# Substitutions in a minibinder against mu-crystallin

The starting design is a 79-residue minibinder against ketimine reductase mu-crystallin from jawed vertebrates. All structures and effects on binding described here are computed, and none comes from a laboratory test.

Target: LRMNDPPVLIGADVVKKALQFEKLVPVLEKALADVSSGKEGGVVQPLRTMMSLEKYSGFLGIMPAYSSTDDILATKLLTFYQQKTSSTIPSHQATVLLFDPSNGCLKAIMDGKVITDKRTAAVSAIATKFLKPTNLEVLCILGSGAQAYSHYEIFTEMFPFKEVRVWSRNRKSAEAFADSFPGDIQVCSSAKEAVVGADVIVTVTMATEPVLFGEWVKPGAHINGM

Starting design: MPKLNYPRGGHIVFDDGDIRVTFYDADGRRYEVDLGDDPDDDFSEEDREEVRDFLRNSGFPAVDLTNFPKNVTIQFLFF

Backbone model:
């Protein structure tokens, strides 16, 4: 990077092409292991800072991290506004800033939405891999937003599920989700229908009241809670 | 008792009436608390309610944490 050059702008399309799960998963497994190793792992990740904007029912979040073993200095910036002000402006928006750790220069400004979606799904899949459910035949996804898309992709790529079920309070959204993939996905009429008999359950809904009840859950099942 | 602020994530294991919550605080200290009907740990009822409130408000509004069968695990992460 030359002195006085502006940072590189990396948009969502470039991030999506570059950030493939087969490359992301090993990197993320190492990063998680480094965090779990404490001081020897060389990761400094303070608690996120959340600042409320009461006028707009909104939040600004700041999530910095440094890895000494990989020599990576970055932060994610998140905005969340509870009240939609436009049908075209998402309630959640994210940006990732990458710095040169040796001098603090800003190297890149990256779309944070794709990064957030893919890394969240990848962490869920990694956790499921280490918990090793006895049976991996039936996958249940509760929700049909962006997290549902990313979770479907990594879970069906990583595990040999024979049946995938989806449920969402908005049935049209669940149908659109199912239609966007070539695999066979059952759109369930209720959360119960989706959950009963499932070996792995992913909750990626924005519900503020319970949609998943313990009496529906198969003994030995694994749940990825969001 | 340690303050149960800002856990980084953890998991819940349901086993024969036990609801064992494992989580990590801001300093990376590991905690395990039993939210079941007959806890066998040293936590107070006030501490347990704080953990329940945290899970309801921060982690699992979409999941009712009661009546789970044996050997169910819920993984949760706070990023």
């Amino acid at each position: 990077l030359r002195m006085n050059d502006p940072p590189v702008l990396i948009g969502a399309d470039v991030v999506k092409k570059a950030l493939q799960f087969e490359k992301l998963v090993p990197v993320l497994e190492k990063a998680l292991a480094d965090v779990s190793s404490g001081k020897e792992g060389g990761v400094v990740q303070p608690l996120r800072t959340m600042m409320s904007l009461e006028k707009y029912s909104g939040f600004l979040g700041i999530m910095p991290a440094y890895s000494s073993t990989d020599d990576i200095l970055a932060t994610k910036l998140l905005t969340f506004y509870q009240q939609k002000t436009s049908s075209t402006i998402p309630s959640h928006q994210a940006t990732v800033l990458l710095f040169d750790p040796s001098n603090g220069c800003l190297k890149a400004i990256m779309d944070g939405k794709v990064i957030t979606d893919k890394r969240t799904a990848a962490v869920s899949a990694i956790a499921t891999k280490f918990l090793k459910p006895t049976n991996l035949e039936v996958l249940c996804i509760l929700g049909s937003g962006a997290q549902a898309y990313s979770h479907y992709e990594i879970f069906t790529e990583m595990f040999p599920f024979k049946e995938v079920r989806v449920w969402s309070r908005n049935r049209k959204s669940a149908e659109a989700f199912a239609d966007s993939f070539p695999g066979d996905i059952q759109v369930c009429s209720s959360a119960k229908e989706a959950v009963v008999g499932a070996d792995v359950i992913v909750t990626v809904t924005m519900a503020t009241e319970p949609v998943l009840f313990g009496e529906w859950v198969k003994p030995g099942a694994h749940i990825n809670g969001m | 008792m340690p303050k149960l602020n800002y856990p980084r994530g953890g998991h819940i294991v349901f086993d024969d009436g036990d609801i064992r919550v494992t989580f990590y605080d801001a300093d990376g200290r590991r905690y395990e608390v039993d939210l079941g009907d007959d806890p066998d740990d040293d936590f107070s009822e006030e501490d347990r309610e704080e953990v329940r409130d945290f899970l309801r408000n921060s982690g699992f509004p979409a999941v009712d944490l009661t009546n789970f069968p044996k050997n169910v695990t819920i993984q949760f992460l706070f990023f």

The binder's fourth strand pairs with the target's strand from Ala221 to Gly225 through backbone hydrogen bonds. The preceding binder loop follows target residues 208 to 220, with Phe68 against the target's Gly214, Val217 and Ile223. At the binder's tail, Leu77 and Phe79 lie on a target helix near Val123.

Each variant is built on the running best, initially this design, and compared with it. Substituted residues are always the binder's.

## Tyr6 to Gln

With glutamine in place of Tyr6, the binder is predicted to perform like the running best. Glutamine keeps tyrosine's contact with target Leu47 and adds packing and a hydrogen bond to the backbone of target Arg48. Extra contacts need not bring a gain, and Tyr6 stays.

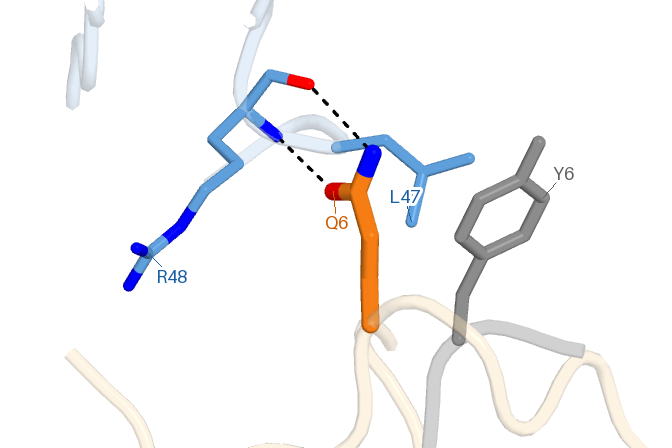
Glutamine in place of Tyr6 near target Leu47 and Arg48, with the old side chain gray, the new one orange and target residues blue. Throughout, dashed lines are the polar contacts of just the one model drawn; some don't hold up in repeat predictions, and the text doesn't count them.

## Pro61 to Arg, Asn67 to His

Arginine in place of Pro61, with histidine in place of Asn67, likely loosens binding in the model. Arginine still rests on target Thr208, but histidine loses asparagine's backbone hydrogen bond with target Glu215. Either substitution could be responsible, and neither is kept.

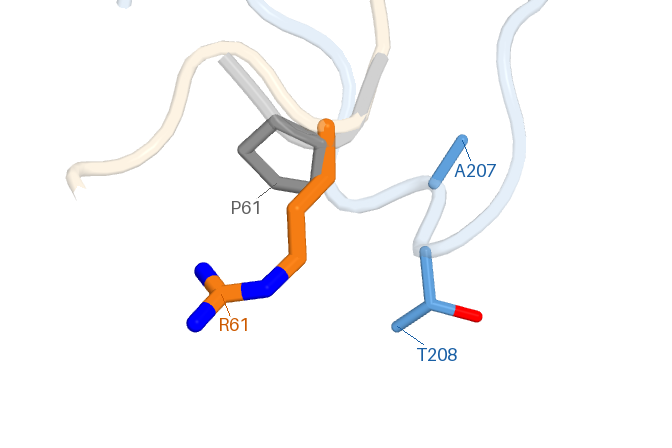
Arginine in place of Pro61, beside target Ala207 and Thr208.

## Pro61 to Val

Valine in place of Pro61 seems to hurt predicted binding and is dropped. It retains the contact with target Thr208 and adds Glu209, while binder Tyr6 leaves target Leu47. Proline restricts its own backbone, so both replacements tried here may give up a useful loop shape.

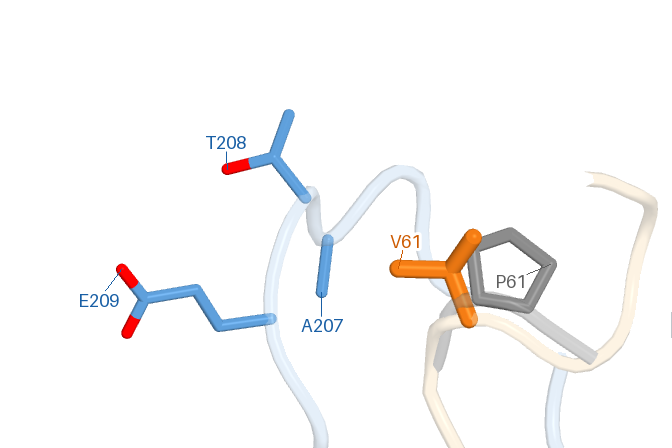
Valine in place of Pro61, beside target Ala207, Thr208 and Glu209.

## Phe68 to Lys

Carrying lysine in place of Phe68, the binder is predicted to be far weaker than the running best. Phenylalanine covers the nonpolar patch at target Gly214, Val217 and Ile223, whereas the variant cannot be placed reliably. Burying a charge there is probably costly, and Phe68 stays.

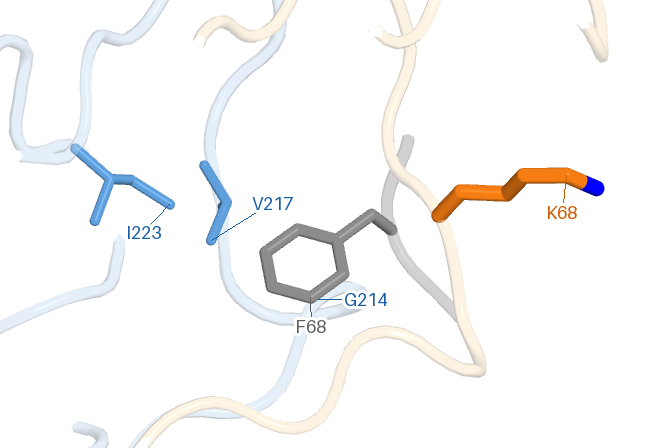
Lysine in place of Phe68, by target Gly214, Val217 and Ile223.

## Asn67 to Met

With methionine in place of Asn67, the binder is expected to underperform the running best. The backbone bond with target Glu215 survives, though binder Tyr6 and Val72 lose packing. Asparagine may suit the loop's conformation better, and it remains.

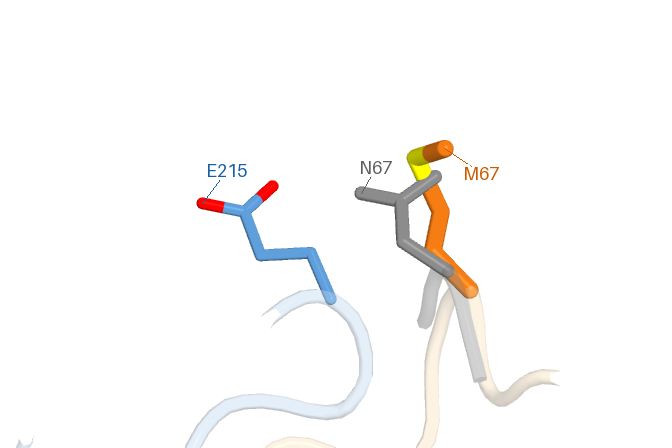
Methionine in place of Asn67, next to target Glu215.

## Phe14 to Tyr

Tyrosine in place of Phe14 gives a predicted loosening and is discarded. Neither side chain steadily touches the target from the binder's first strand, yet binder Asn67 loses its bond with target Glu215. The added hydroxyl may disturb the binder's own packing.

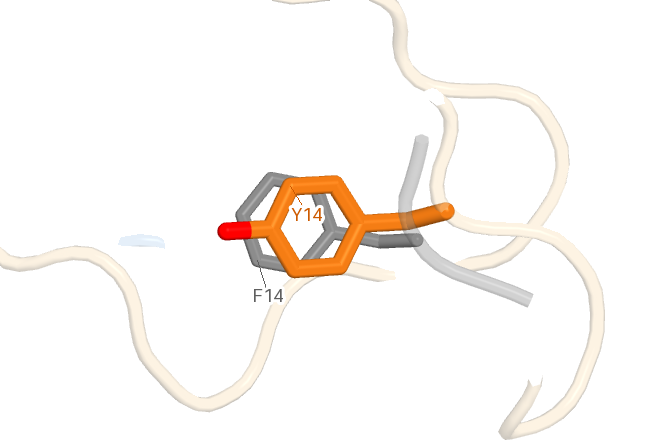
Tyrosine in place of Phe14, with no target residue near enough to draw.

## Gln75 to Thr

Threonine in place of Gln75 appears neutral for predicted binding. It trades packing on target Ala127 for a hydrogen bond to target His222, while strand pairing with Ile223 and Gly225 persists. The exchange seems even, and Gln75 stays.

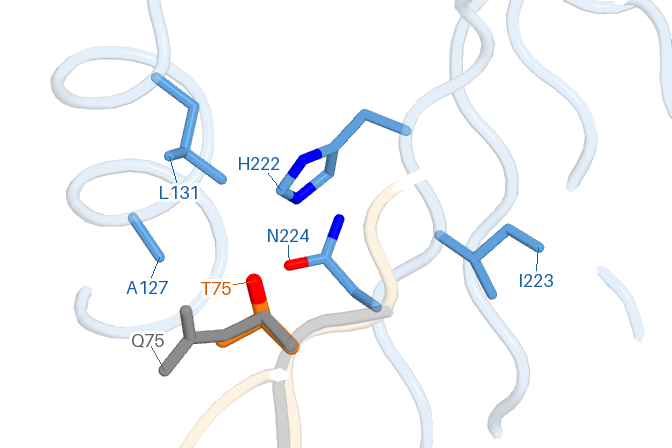
Threonine in place of Gln75, near target Ala127, His222 and Ile223.

## Phe68 to Asn

Carrying asparagine in place of Phe68, the binder is expected to be much weaker and is set aside. No dependable bound arrangement emerges. Asparagine is uncharged, so the problem here probably goes beyond charge to losing a large nonpolar surface against target Val217 and Ile223.

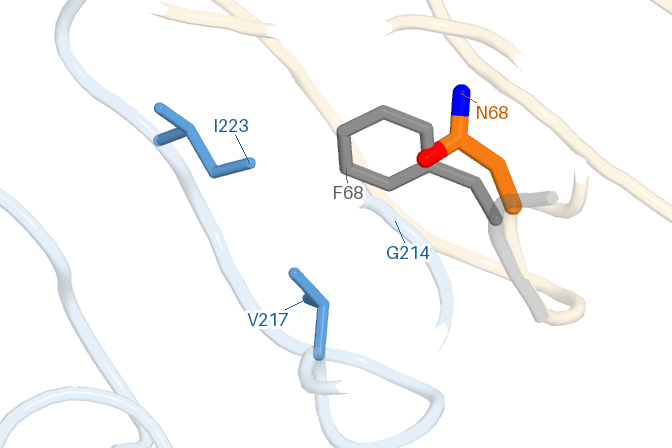
Asparagine in place of Phe68, by target Gly214, Val217 and Ile223.

## Gly59 to Phe, Val72 to Ala

With phenylalanine in place of Gly59 and alanine in place of Val72, computed binding matches the running best. Position 59 only grazes target Met226 either way, and alanine gives up valine's packing on target Val217 and Ile223. That packing may be dispensable, unless the other substitution compensates. Neither is retained.

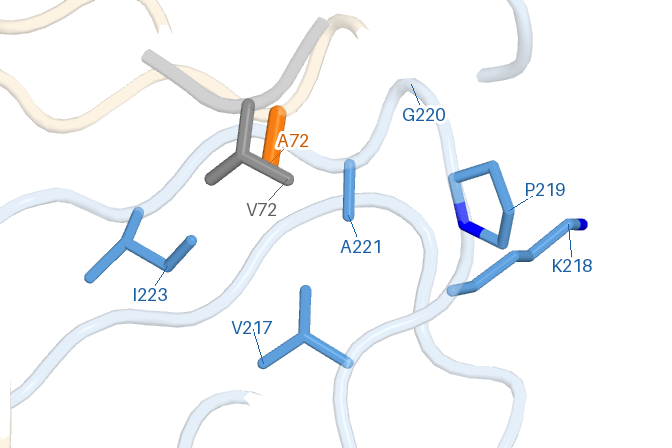
Alanine in place of Val72, near target Val217, Gly220, Ala221 and Ile223.

## Asp64 to Asn, Pro69 to Leu

Asparagine in place of Asp64, with leucine in place of Pro69, is predicted to bind far more loosely. Aspartate lies on target Pro210 and Phe213, and proline on target Val217 and Pro219, but the variant's position is too uncertain to assign contacts. Losing either the charge or the rigid ring could unsettle the loop, and both originals stay.

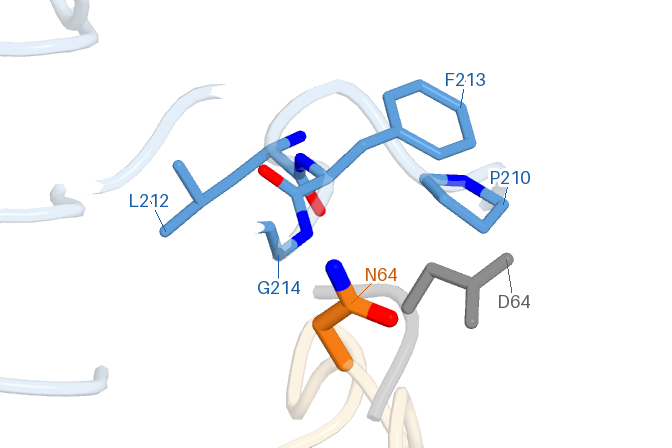
Asparagine in place of Asp64, laid onto the earlier design's pose beside target Pro210, Leu212 and Phe213.

## Phe68 to Glu, Val72 to Asn

Glutamate in place of Phe68, with asparagine in place of Val72, seems to hurt predicted binding severely. Both put polar groups where nonpolar ones meet target Val217 and Ile223, and no convincing complex results. Judging by the earlier variants, losing Phe68 could suffice. The pair is dropped.

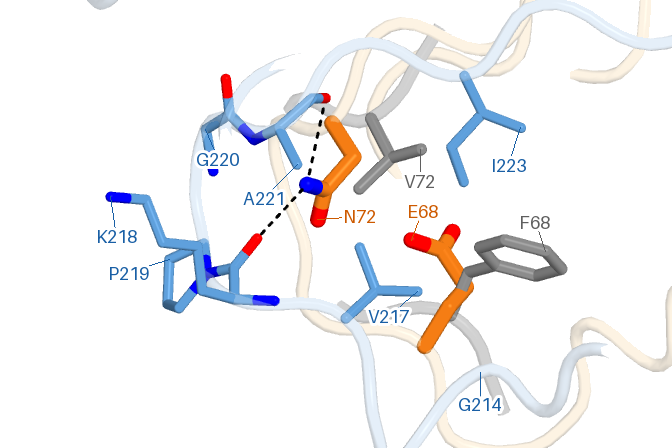
Glutamate in place of Phe68 and asparagine in place of Val72, around target Gly214, Val217 and Ile223.

## Leu77 to Gln

Carrying glutamine in place of Leu77, the binder is predicted to be stronger and becomes the running best. Leucine packs only on target Val123. Glutamine keeps that contact, adds packing on target Thr120 and Met226, and hydrogen bonds to target Arg119, Ser124 and the Thr120 backbone. Its own backbone also pairs with target Gly225. An amide both donates and accepts hydrogen bonds, which probably suits this partly polar site.

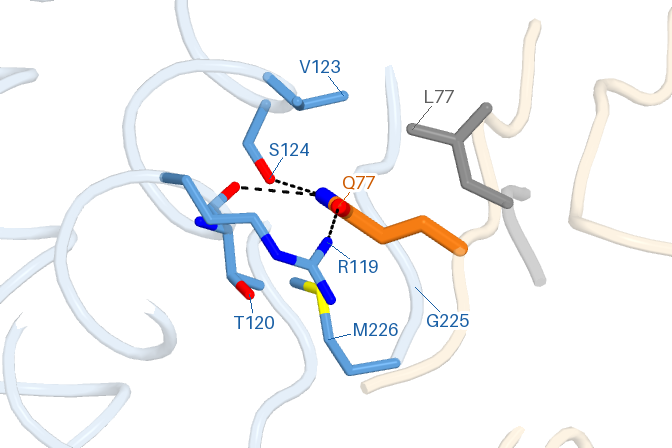
Glutamine in place of Leu77, among target Arg119, Thr120, Val123, Ser124, Gly225 and Met226.

## Asp64 to Val, Gln77 to Tyr, Phe79 to Trp

With valine in place of Asp64, tyrosine in place of Gln77 and tryptophan in place of Phe79, the binder is predicted to fall far below the running best. Valine preserves aspartate's contacts, but tyrosine loses glutamine's hydrogen bonds, and tryptophan loses phenylalanine's packing on target Thr120, Gln147 and Met226. The larger rings may fit poorly, though the effects cannot be separated. None is kept.

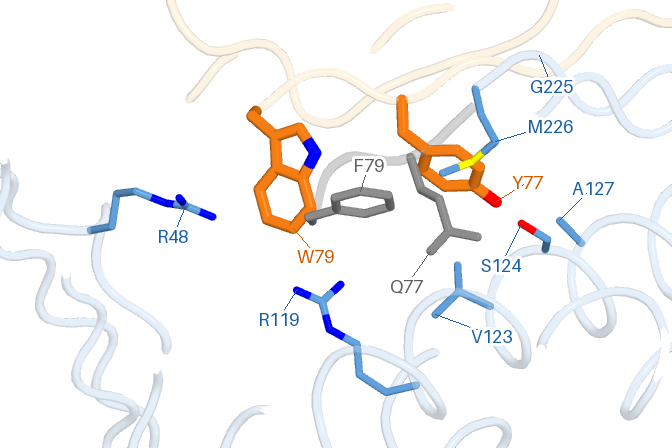
Tyrosine in place of Gln77 and tryptophan in place of Phe79, near target Arg48, Arg119 and Val123.

## Asn5 to Arg, Arg8 to Ser, Gln77 to Leu

Arginine in place of Asn5, serine in place of Arg8 and leucine in place of Gln77 likely loosen modelled binding. Position 5 remains marginal, serine loses arginine's hydrogen bonds to target Gln45, and leucine again contacts only target Val123. Undoing the earlier gain at 77 plausibly contributes, and the running best stands.

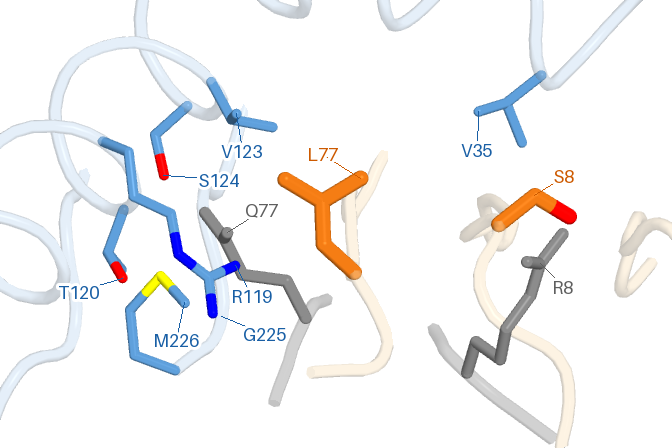
Leucine in place of Gln77 and serine in place of Arg8, with target Val35, Arg119, Val123 and Ser124.

## Lys70 to Tyr, Phe79 to Asp

Tyrosine in place of Lys70, with aspartate in place of Phe79, seems to hurt predicted binding. Tyrosine rests on target Pro219 but loses the backbone bond with target Gly220. Aspartate exchanges the ring's packing for salt bridges with target Lys76 and Arg119, which may not repay the cost of shedding water. Neither substitution goes forward.

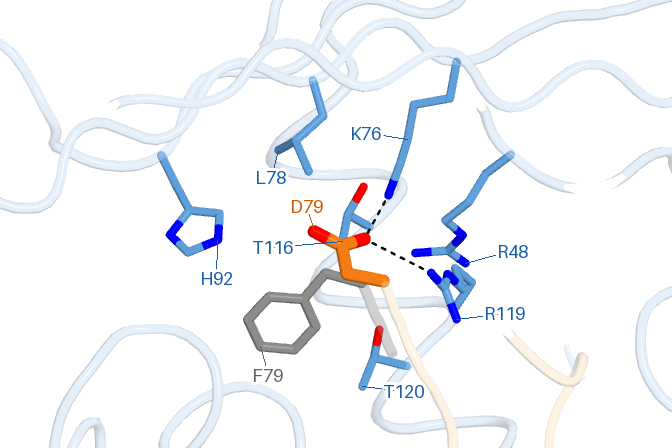
Aspartate in place of Phe79, near target Arg48, Lys76 and Arg119.

## Ser58 to Glu, Ala62 to Asp

Carrying glutamate in place of Ser58 and aspartate in place of Ala62, the binder is expected to be stronger and becomes the running best. Position 58 has no lasting target contact either way. Aspartate keeps alanine's backbone bonds with target Val211 and Leu212, adding a hydrogen bond to target Thr205 and packing on Ala207. A carboxylate suits a threonine hydroxyl, though neither substitution is tested alone.

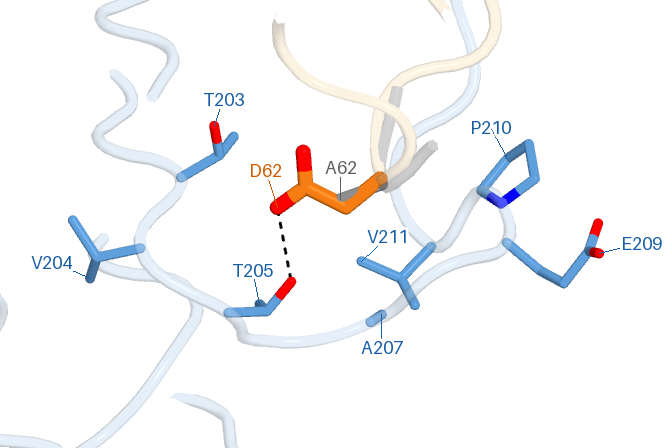
Aspartate in place of Ala62, near target Thr203, Thr205, Ala207 and Val211.

## Phe23 to Met, Phe60 to Leu, Gln75 to Phe

With methionine in place of Phe23, leucine in place of Phe60 and phenylalanine in place of Gln75, the binder is predicted to outperform the running best, and all three are kept. Position 23 has no steady target contact, while leucine settles on target Gly225, which Phe60 now only brushes. Phe75 preserves the strand pairing and extends glutamine's contact with target Ala127 to Val123 and Ser124. Binder Asp62 also gains a hydrogen bond to target Thr203. Fuller coverage of the helix plausibly helps, but the credit belongs to the set.

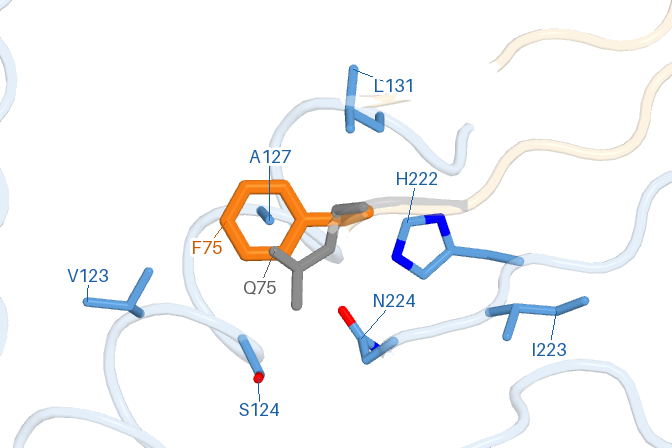
Phenylalanine in place of Gln75, against target Val123, Ser124 and Ala127.

## What the target wants from a binder

The best design overall carries Met23, Glu58, Leu60, Asp62, Phe75 and Gln77. It is predicted to bind far better than the start, with a confidently modelled interface.

Final design: MPKLNYPRGGHIVFDDGDIRVTMYDADGRRYEVDLGDDPDDDFSEEDREEVRDFLRNEGLPDVDLTNFPKNVTIFFQFF

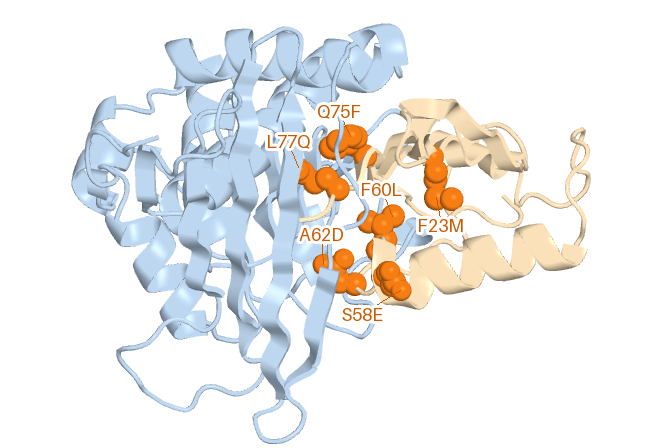
The final complex, with the target pale blue, the binder pale orange and side chains that differ from the start as orange spheres.

The predictions favor a binder that pairs its backbone with the target's strand at Ala221 to Gly225 and its loop at Val211 and Leu212. The clearest side-chain preferences are a large nonpolar ring at binder position 68, covering target Val217 and Ile223, and glutamine at 77, bonding to target Arg119, Thr120 and Ser124. They also favor keeping binder Pro61 and Asn67.

On evidence from combined substitutions only, they favor aspartate at binder position 62 facing the target's threonines, leucine at 60, phenylalanine at 75 and 79, and retaining Asp64 and Pro69. They argue against polar or charged side chains at 68 and leucine at 77 and, less firmly, against bulkier rings in the tail or trading Phe79's packing for salt bridges.